# Design review: a nanobody against a cellobiose PTS IIB component

The target is the PTS system cellobiose-specific IIB component from Erysipelotrichales.

Target sequence: MNILLVCACGASTSILVEAMKNALTESEADWFIEAKSIQEVKESVGKYDVILMAPQIRYQRKMLEEIAAPYDIRVLDIDSVAYGTCNGEKILNSVRSL

Starting nanobody, numbered sequentially along the chain: EVQLVESGGGLVQPGRSLTLSCAASGFRDDPMYQGWYRQAPGKQRELVAAITDEPTLYADSVKGRFTISRDNAKNSIYLQMNSLRPEDTALYYCALFQIYFDGDDFDFAEYWGQGTQVTVSS

This is the structural model for those sequences.
């Protein structure tokens, strides 16, 4: 599973990525998680299985869905409370339920 | 106003240990997270370790060697750095993230110390 978090990419994003990695199970050990700004996404979107959209960039949802559509990649919203509390487990559960 | 004061940096030989300290003041009662970041010359600032509500978090490069802890009575966090390597050489920053919820939305404030230098060299 290759997971892309699309964000405004402030310092707090690195904590969230690390919290998500920490919540991975042994069966998910090969899951790949990284964060990119929306400006970086177009060049590499095809390598990901799912996109998680940070709440700060909700206004760009349509653009992100247009970028993802040719690759049939799901775009999911990150829950604002889970994002703000760095709850990596809750965020991963959205991916697990696909 | 929020103030963060780091201490404990220095020059050490490989394999030795250091303890960094960060005292925080002026923060609100709202939820907050604290952590250590580092920046080596010519590189971007990176997360080293953080304390959140659930687990302590570590970068892969420091797991098993570094330990973050918090003393709520002193409003301080610590970074115990064991088995230091030359690649750990960096300016180490204490950070505090104050989170404010407004219904389903949140605001976020970042605060940084001035940094403490850690140099690991033979």
């Amino acid at each position: 599973m290759n997971i892309l978090l699309v964000c405004a990419c402030g310092a707090s994003t690195s904590i969230l990525v690390e919290a998500m990695k920490n919540a991975l199970t042994e069966s998910e050990a090969d899951w790949f998680i990284e964060a990119k700004s929306i400006q970086e996404v177009k060049e590499s979107v095809g390598k990901y299985d799912v996109i998680l959209m940070a709440p700060q960039i909700r206004y760009q949802r349509k653009m992100l869905e247009e970028i993802a559509a040719p690759y049939d990649i799901r775009v999911l919203d990150i829950d604002s409370v889970a994002y703000g509390t760095c709850n990596g487990e809750k965020i991963l559960n959205s991916v697990r339920s696909l | 106003e929020v103030q963060l004061v780091e201490s404990g940096g220095g020059l050490v030989q490989p394999g030795r240990s250091l303890t960094l300290s960060c005292a925080a003041s002026g923060f609100r009662d709202d939820p907050m997270y604290q952590g250590w970041y580092r920046q080596a010359p010519g590189k971007q600032r990176e997360l080293v370790a953080a304390i959140t509500d659930e687990p302590t978090l570590y970068a892969d490069s420091v797991k098993g060697r570094f330990t973050i802890s918090r003393d709520n009575a002193k409003n301080s966090i610590y970074l115990q750095m064991n088995s230091l390597r030359p690649e750990d050489t960096a300016l180490y920053y204490c950070a505090l993230f104050q989170i404010y919820f407004d219904g389903d939305d949140f605001d976020f404030a970042e605060y940084w110390g001035q940094g403490t230098q850690v140099t690991v060299s033979s």

All structures and effects on binding described here are computed predictions, not laboratory measurements.

## CDR1 and CDR2 against the Cys86 loop and Glu18 helix

Step 1 mutates binder Tyr33 to Thr, which leaves predicted affinity about the same. The CDR1 tyrosine rests against target Thr85 and Cys86 and hydrogen-bonds to the Thr85 backbone. Threonine instead meets target Ile15, as binder Tyr37 now does too, while binder Phe101 loses target Gly84 and binder Phe106 loses target Tyr83. The gains may offset the losses. The starting design remains the parent, the best design so far, on which the next step builds.

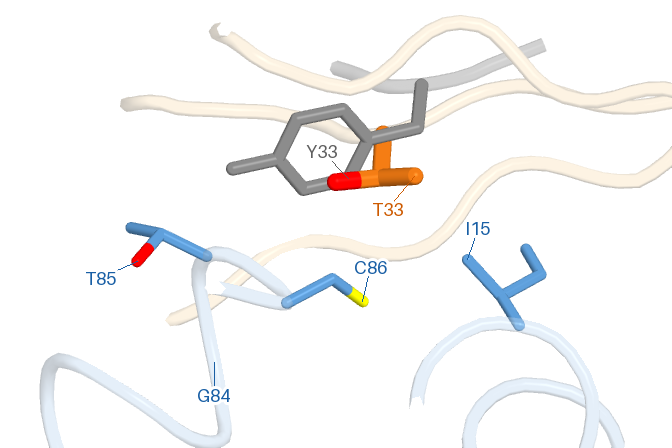
Binder Tyr33 to Thr, with the old side chain gray, the new one orange, and target Ile15, Gly84, Thr85 and Cys86 blue. Dashes in these pictures mark polar contacts in a single prediction; the text goes by what most predictions agree on, which may be fewer bonds.

Bearing Leu57 to Thr in step 2, the binder is predicted to bind less strongly. This CDR2 leucine lies along a target helix at Glu18, Ala19 and Asn22. The variant cannot be placed reliably, but a small polar side chain may cover that surface poorly.

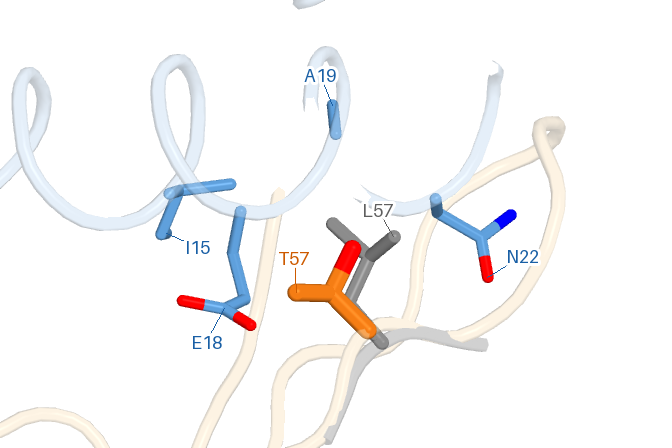
Binder Leu57 to Thr, overlaid on the parent's pose beside target Glu18, Ala19 and Asn22.

With Tyr33 to Lys in step 3, the modelled binder appears to bind less tightly, and its position is uncertain. Since threonine is tolerated here, losing the ring against target Thr85 and Cys86 is an incomplete explanation. A long, charged side chain may be the greater problem.

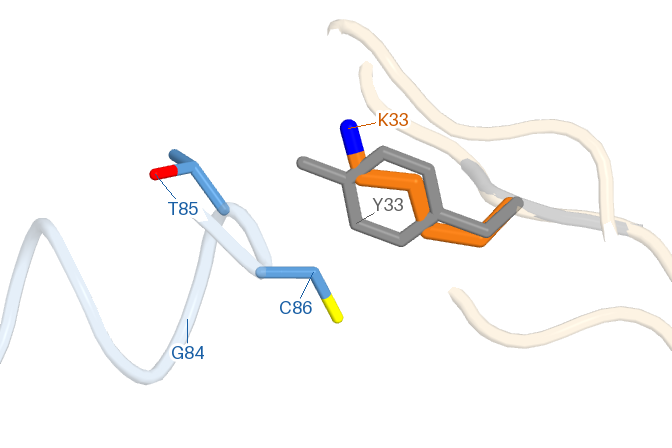
Binder Tyr33 to Lys, superimposed on the parent's pose near target Gly84, Thr85 and Cys86.

## CDR3 around target Ser80 and Ala11

The binder variant of step 4, Asp104 to Leu, is expected to bind less avidly than the parent. Asp104 hydrogen-bonds to target Ser80 through its backbone, which leucine could also do. With no dependable model of the new complex, the contacts do not explain the loss.

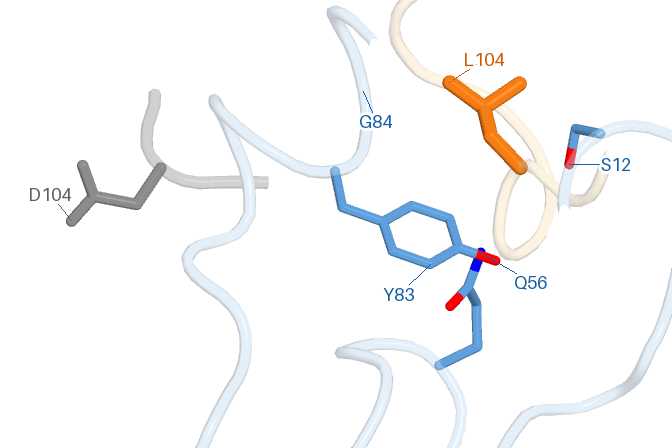
Binder Asp104 to Leu, laid onto the parent's pose with target Ser12, Gln56, Tyr83 and Gly84.

Under step 5's mutation, binder Glu110 to Arg, the interaction is predicted to be disfavoured. Glutamate hydrogen-bonds to the backbone of target Ala11. Arginine's contacts are unresolved, but it reverses the charge and replaces an acceptor with a donor, so it probably cannot keep that bond.

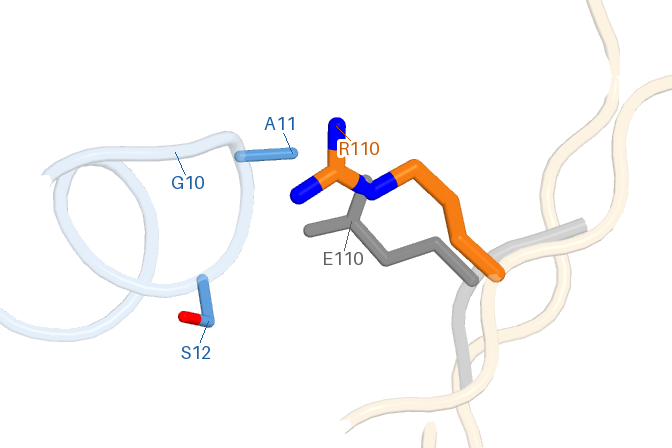
Binder Glu110 to Arg beside target Gly10, Ala11 and Ser12.

In step 6, changing binder Phe106 to Ser decreases predicted affinity. The ring spans target Pro55 and Gln56 in a loop and Ser80, Tyr83 and Gly84 in a helix. No clear binding mode emerges for the variant, and serine is presumably too small to bridge these surfaces.

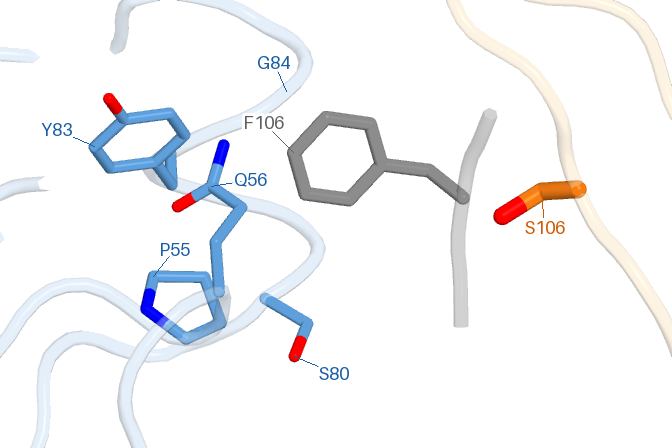
Binder Phe106 to Ser, overlaid on the parent's pose among target Pro55, Gln56, Ser80 and Tyr83.

## CDR2 and the CDR3 aromatics

Bearing Leu57 to Asp and Phe101 to His in step 7, the binder is predicted to bind less strongly. Its placement is unreliable. Aspartate could repel target Glu18, and the more polar histidine could weaken the ring's packing against target Gly84 and Thr85. Either mutation may be responsible.

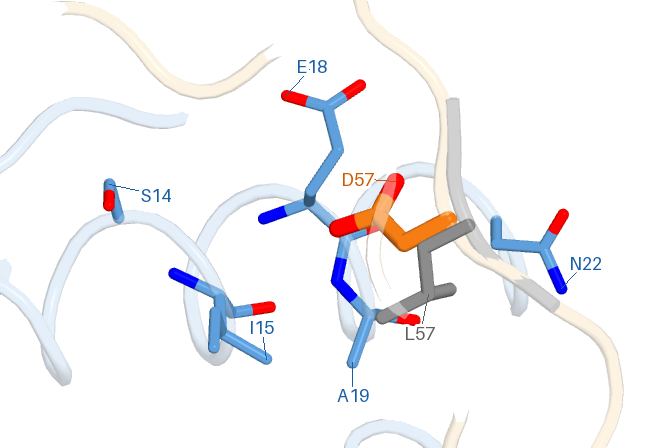
Binder Leu57 to Asp, superimposed on the parent's pose near target Glu18, Ala19 and Asn22.

With Leu57 to His and Ala59 to Asn in step 8, the modelled binder appears to bind less tightly. Both mutations put polar groups near target Glu18, which Leu57 lies against and Ala59 only grazes. Lost nonpolar packing is plausible, although the new contacts are unknown and the effects cannot be separated.

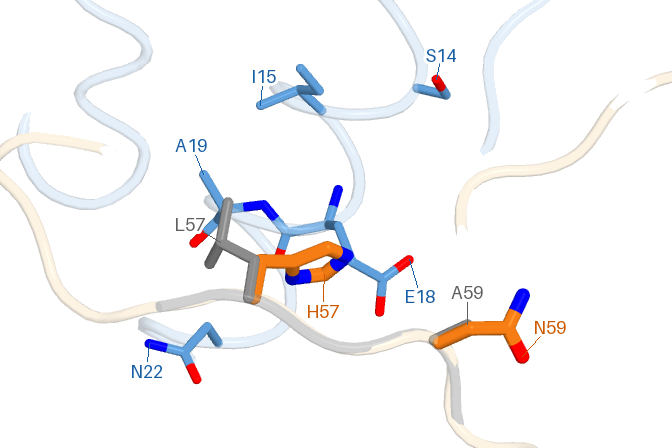
Binder Leu57 to His and Ala59 to Asn, laid onto the parent's pose along target Ile15, Glu18 and Asn22.

Step 9's binder variant, Ala59 to Leu with Phe108 to Trp, is expected to bind less avidly than the parent. Both side chains grow, one near target Glu18 and the other at target Ser12. Either could crowd the interface, but there is no trustworthy structure to confirm it.

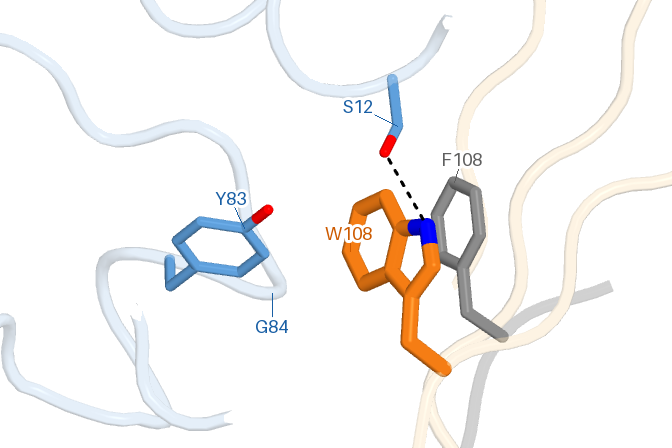
Binder Phe108 to Trp with target Ser12, Tyr83 and Gly84.

Under binder Phe108 to Glu in step 10, the interaction is predicted to be favoured. Where phenylalanine simply rests on target Ser12, glutamate hydrogen-bonds to it. This small polar residue seems better served by an acceptor than by a ring, even though binder Phe101 loses contact with target Gly84. The variant becomes the parent.

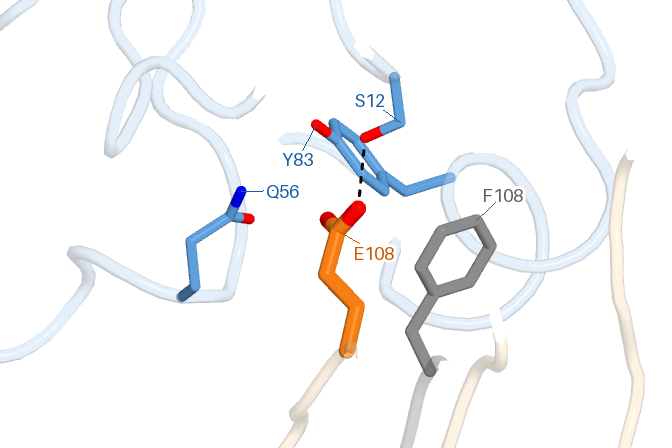
Binder Phe108 to Glu with target Ser12, Gln56 and Tyr83.

In step 11, changing binder Leu57 to Phe and Phe106 to Val decreases predicted affinity. The variant has no settled orientation. Valine may fall short of target Pro55, Gln56 and Tyr83, which Phe106 reaches in the parent, or a ring at 57 may fit the target helix badly.

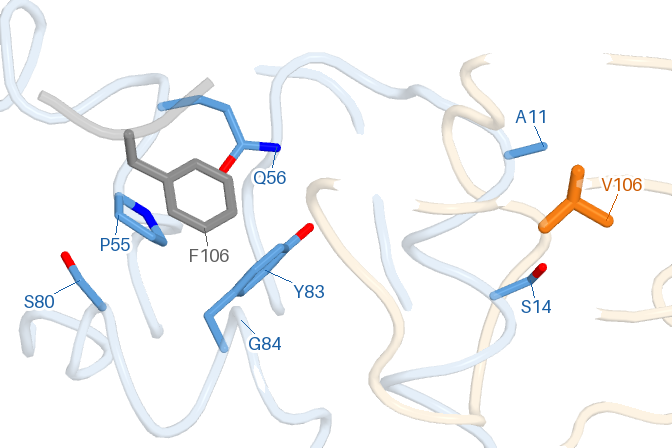
Binder Phe106 to Val, overlaid on the parent's pose near target Pro55, Gln56, Ser80 and Tyr83.

Bearing Leu57 to Tyr and Phe97 to His in step 12, the binder is predicted to bind far less strongly. Phe97 covers target Ala11, Ser12 and Ile15, a largely nonpolar patch that histidine may suit poorly, while tyrosine adds bulk farther along the same helix. The modelled complex is too uncertain to show which matters more.

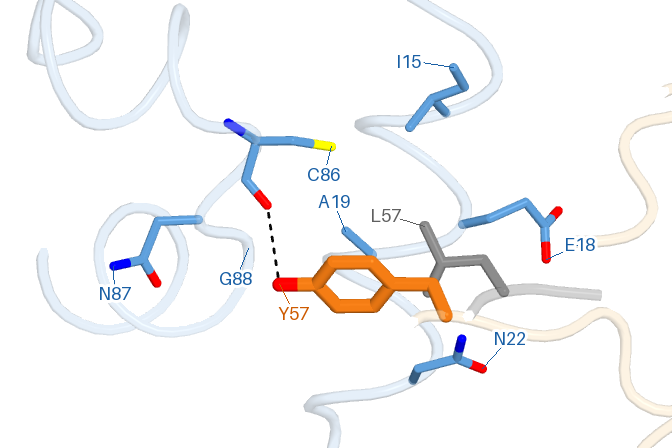
Binder Leu57 to Tyr among target Ile15, Glu18, Ala19, Asn22 and Cys86.

## The Gly84 edge and the neighbouring helix

With Tyr33 to Ser and Ile99 to Glu in step 13, the modelled binder appears to bind far less tightly. In this parent, Tyr33 contacts target Ile15, Gly84, Thr85 and Cys86 and hydrogen-bonds to the Gly84 and Cys86 backbones. Binder Ile99 also sits on target Gly84. The new contacts cannot be established, but removing a ring while adding a charge may strip this patch of its nonpolar cover.

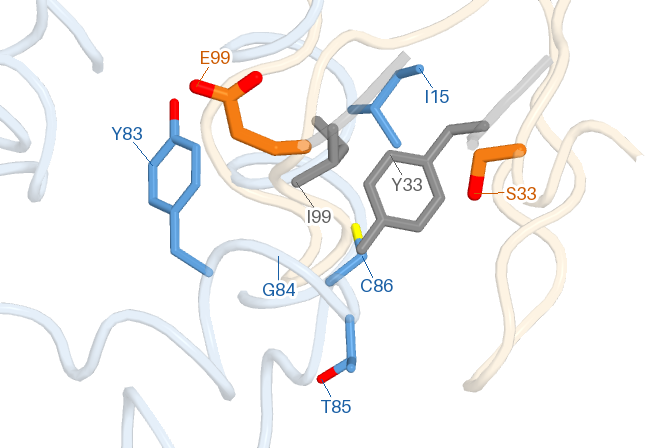
Binder Tyr33 to Ser and Ile99 to Glu, superimposed on the parent's pose by target Ile15, Gly84, Thr85 and Cys86.

Step 14's binder variant, Pro31 to Thr with Asp53 to Pro, is expected to bind more avidly than the parent. Position 31 in CDR1 only brushes target Gly84 before and after. In CDR2, proline settles against target Thr85, whereas aspartate has no lasting contact. Binder Leu57 also gains target Ile15, and binder Phe101 regains target Gly84. Added packing may explain the result, but neither mutation is tested alone. Both are carried forward.

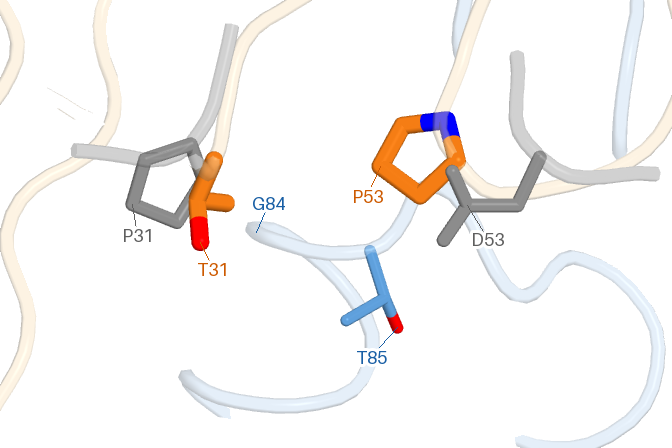
Binder Asp53 to Pro and Pro31 to Thr with target Gly84 and Thr85.

Under binder Leu57 to Val in step 15, the interaction is predicted to be favoured. Valine keeps target Glu18 and Ala19 but gives up Ile15, and binder framework residue Lys63 gains a hydrogen bond to target Asn22. The shorter side chain may let the surfaces settle differently. Valine resembles threonine in shape, so the contrast with step 2 suggests that nonpolar character matters, although the parents differ. Val57 is kept.

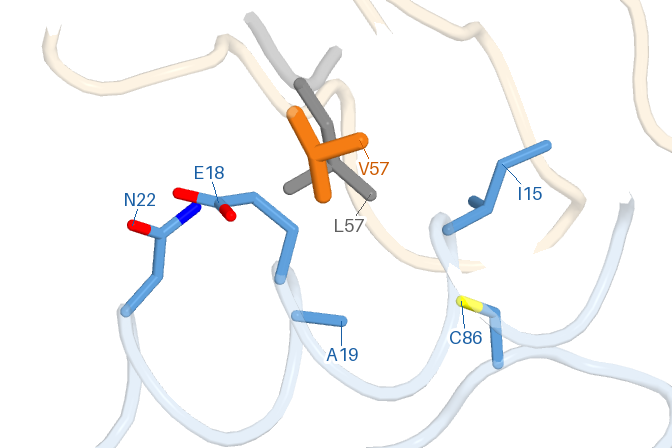
Binder Leu57 to Val beside target Ile15, Glu18, Ala19 and Asn22.

In step 16, changing binder Arg28 to Thr and Ile99 to Phe increases predicted affinity. Position 28 makes no persistent target contact in either form. Phenylalanine retains isoleucine's contact with target Gly84 and extends to Ser12 and Tyr83. Binder Glu54 gains a hydrogen bond to target Thr85, while binder Phe101 leaves target Gly84. The ring's wider reach is a plausible cause, though an indirect effect of Thr28 cannot be excluded. Both mutations are kept.

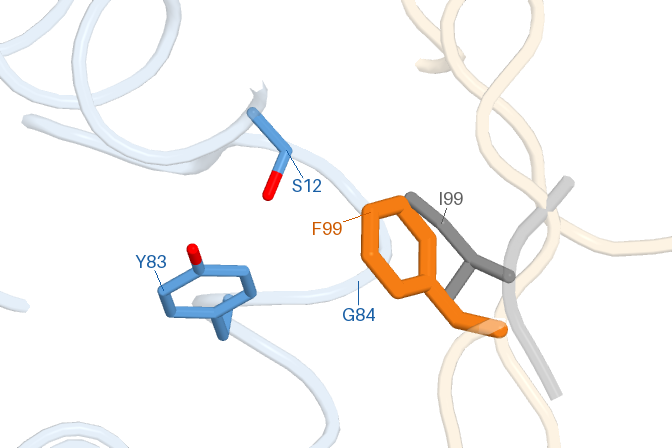
Binder Ile99 to Phe with target Ser12, Tyr83 and Gly84.

## The whole interface

The best design comes from step 16 and is predicted to bind far better than the starting nanobody. It carries Arg28 to Thr, Pro31 to Thr, Asp53 to Pro, Leu57 to Val, Ile99 to Phe and Phe108 to Glu.

Final sequence: EVQLVESGGGLVQPGRSLTLSCAASGFTDDTMYQGWYRQAPGKQRELVAAITPEPTVYADSVKGRFTISRDNAKNSIYLQMNSLRPEDTALYYCALFQFYFDGDDFDEAEYWGQGTQVTVSS

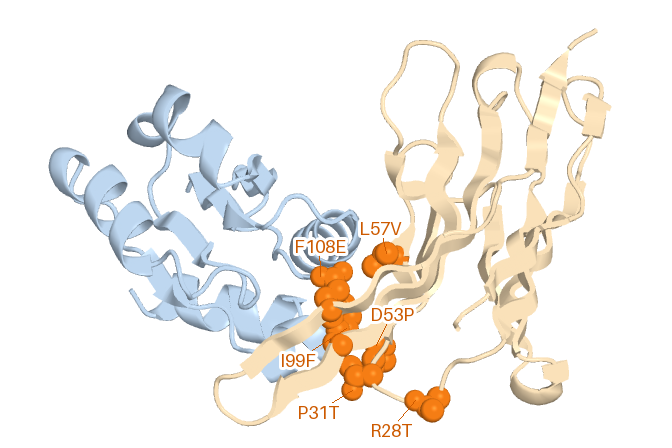
The final complex, with the target pale blue, the binder pale orange and side chains that differ from the start as orange spheres.

The predictions favour an aromatic core in the binder's CDR3: Phe97 over target Ala11, Ser12 and Ile15; Phe99 over target Ser12, Tyr83 and Gly84; and Phe106 across target Pro55, Gln56, Ser80 and Tyr83. Of these, only position 106 is tested alone. Beside this core they favour an acceptor at binder 108, where glutamate ends up hydrogen-bonded to target Ser12 and Gln56.

In CDR2 they favour compact nonpolar residues: Val57 against target Glu18 and Ala19 and, less certainly, Pro53 against target Thr85. Binder position 33 accepts tyrosine or, in the starting design, threonine. Framework Tyr37, never mutated, hydrogen-bonds to target Ala11 and Ser14 in both the starting and final models.

The predictions argue against Lys33, Thr57, Leu104, Ser106 and Arg110 in the binder. Charged or ring-bearing residues at 57, larger ones at 59, His97, and Ser33 with Glu99 also warrant caution, though that evidence comes only from paired mutations.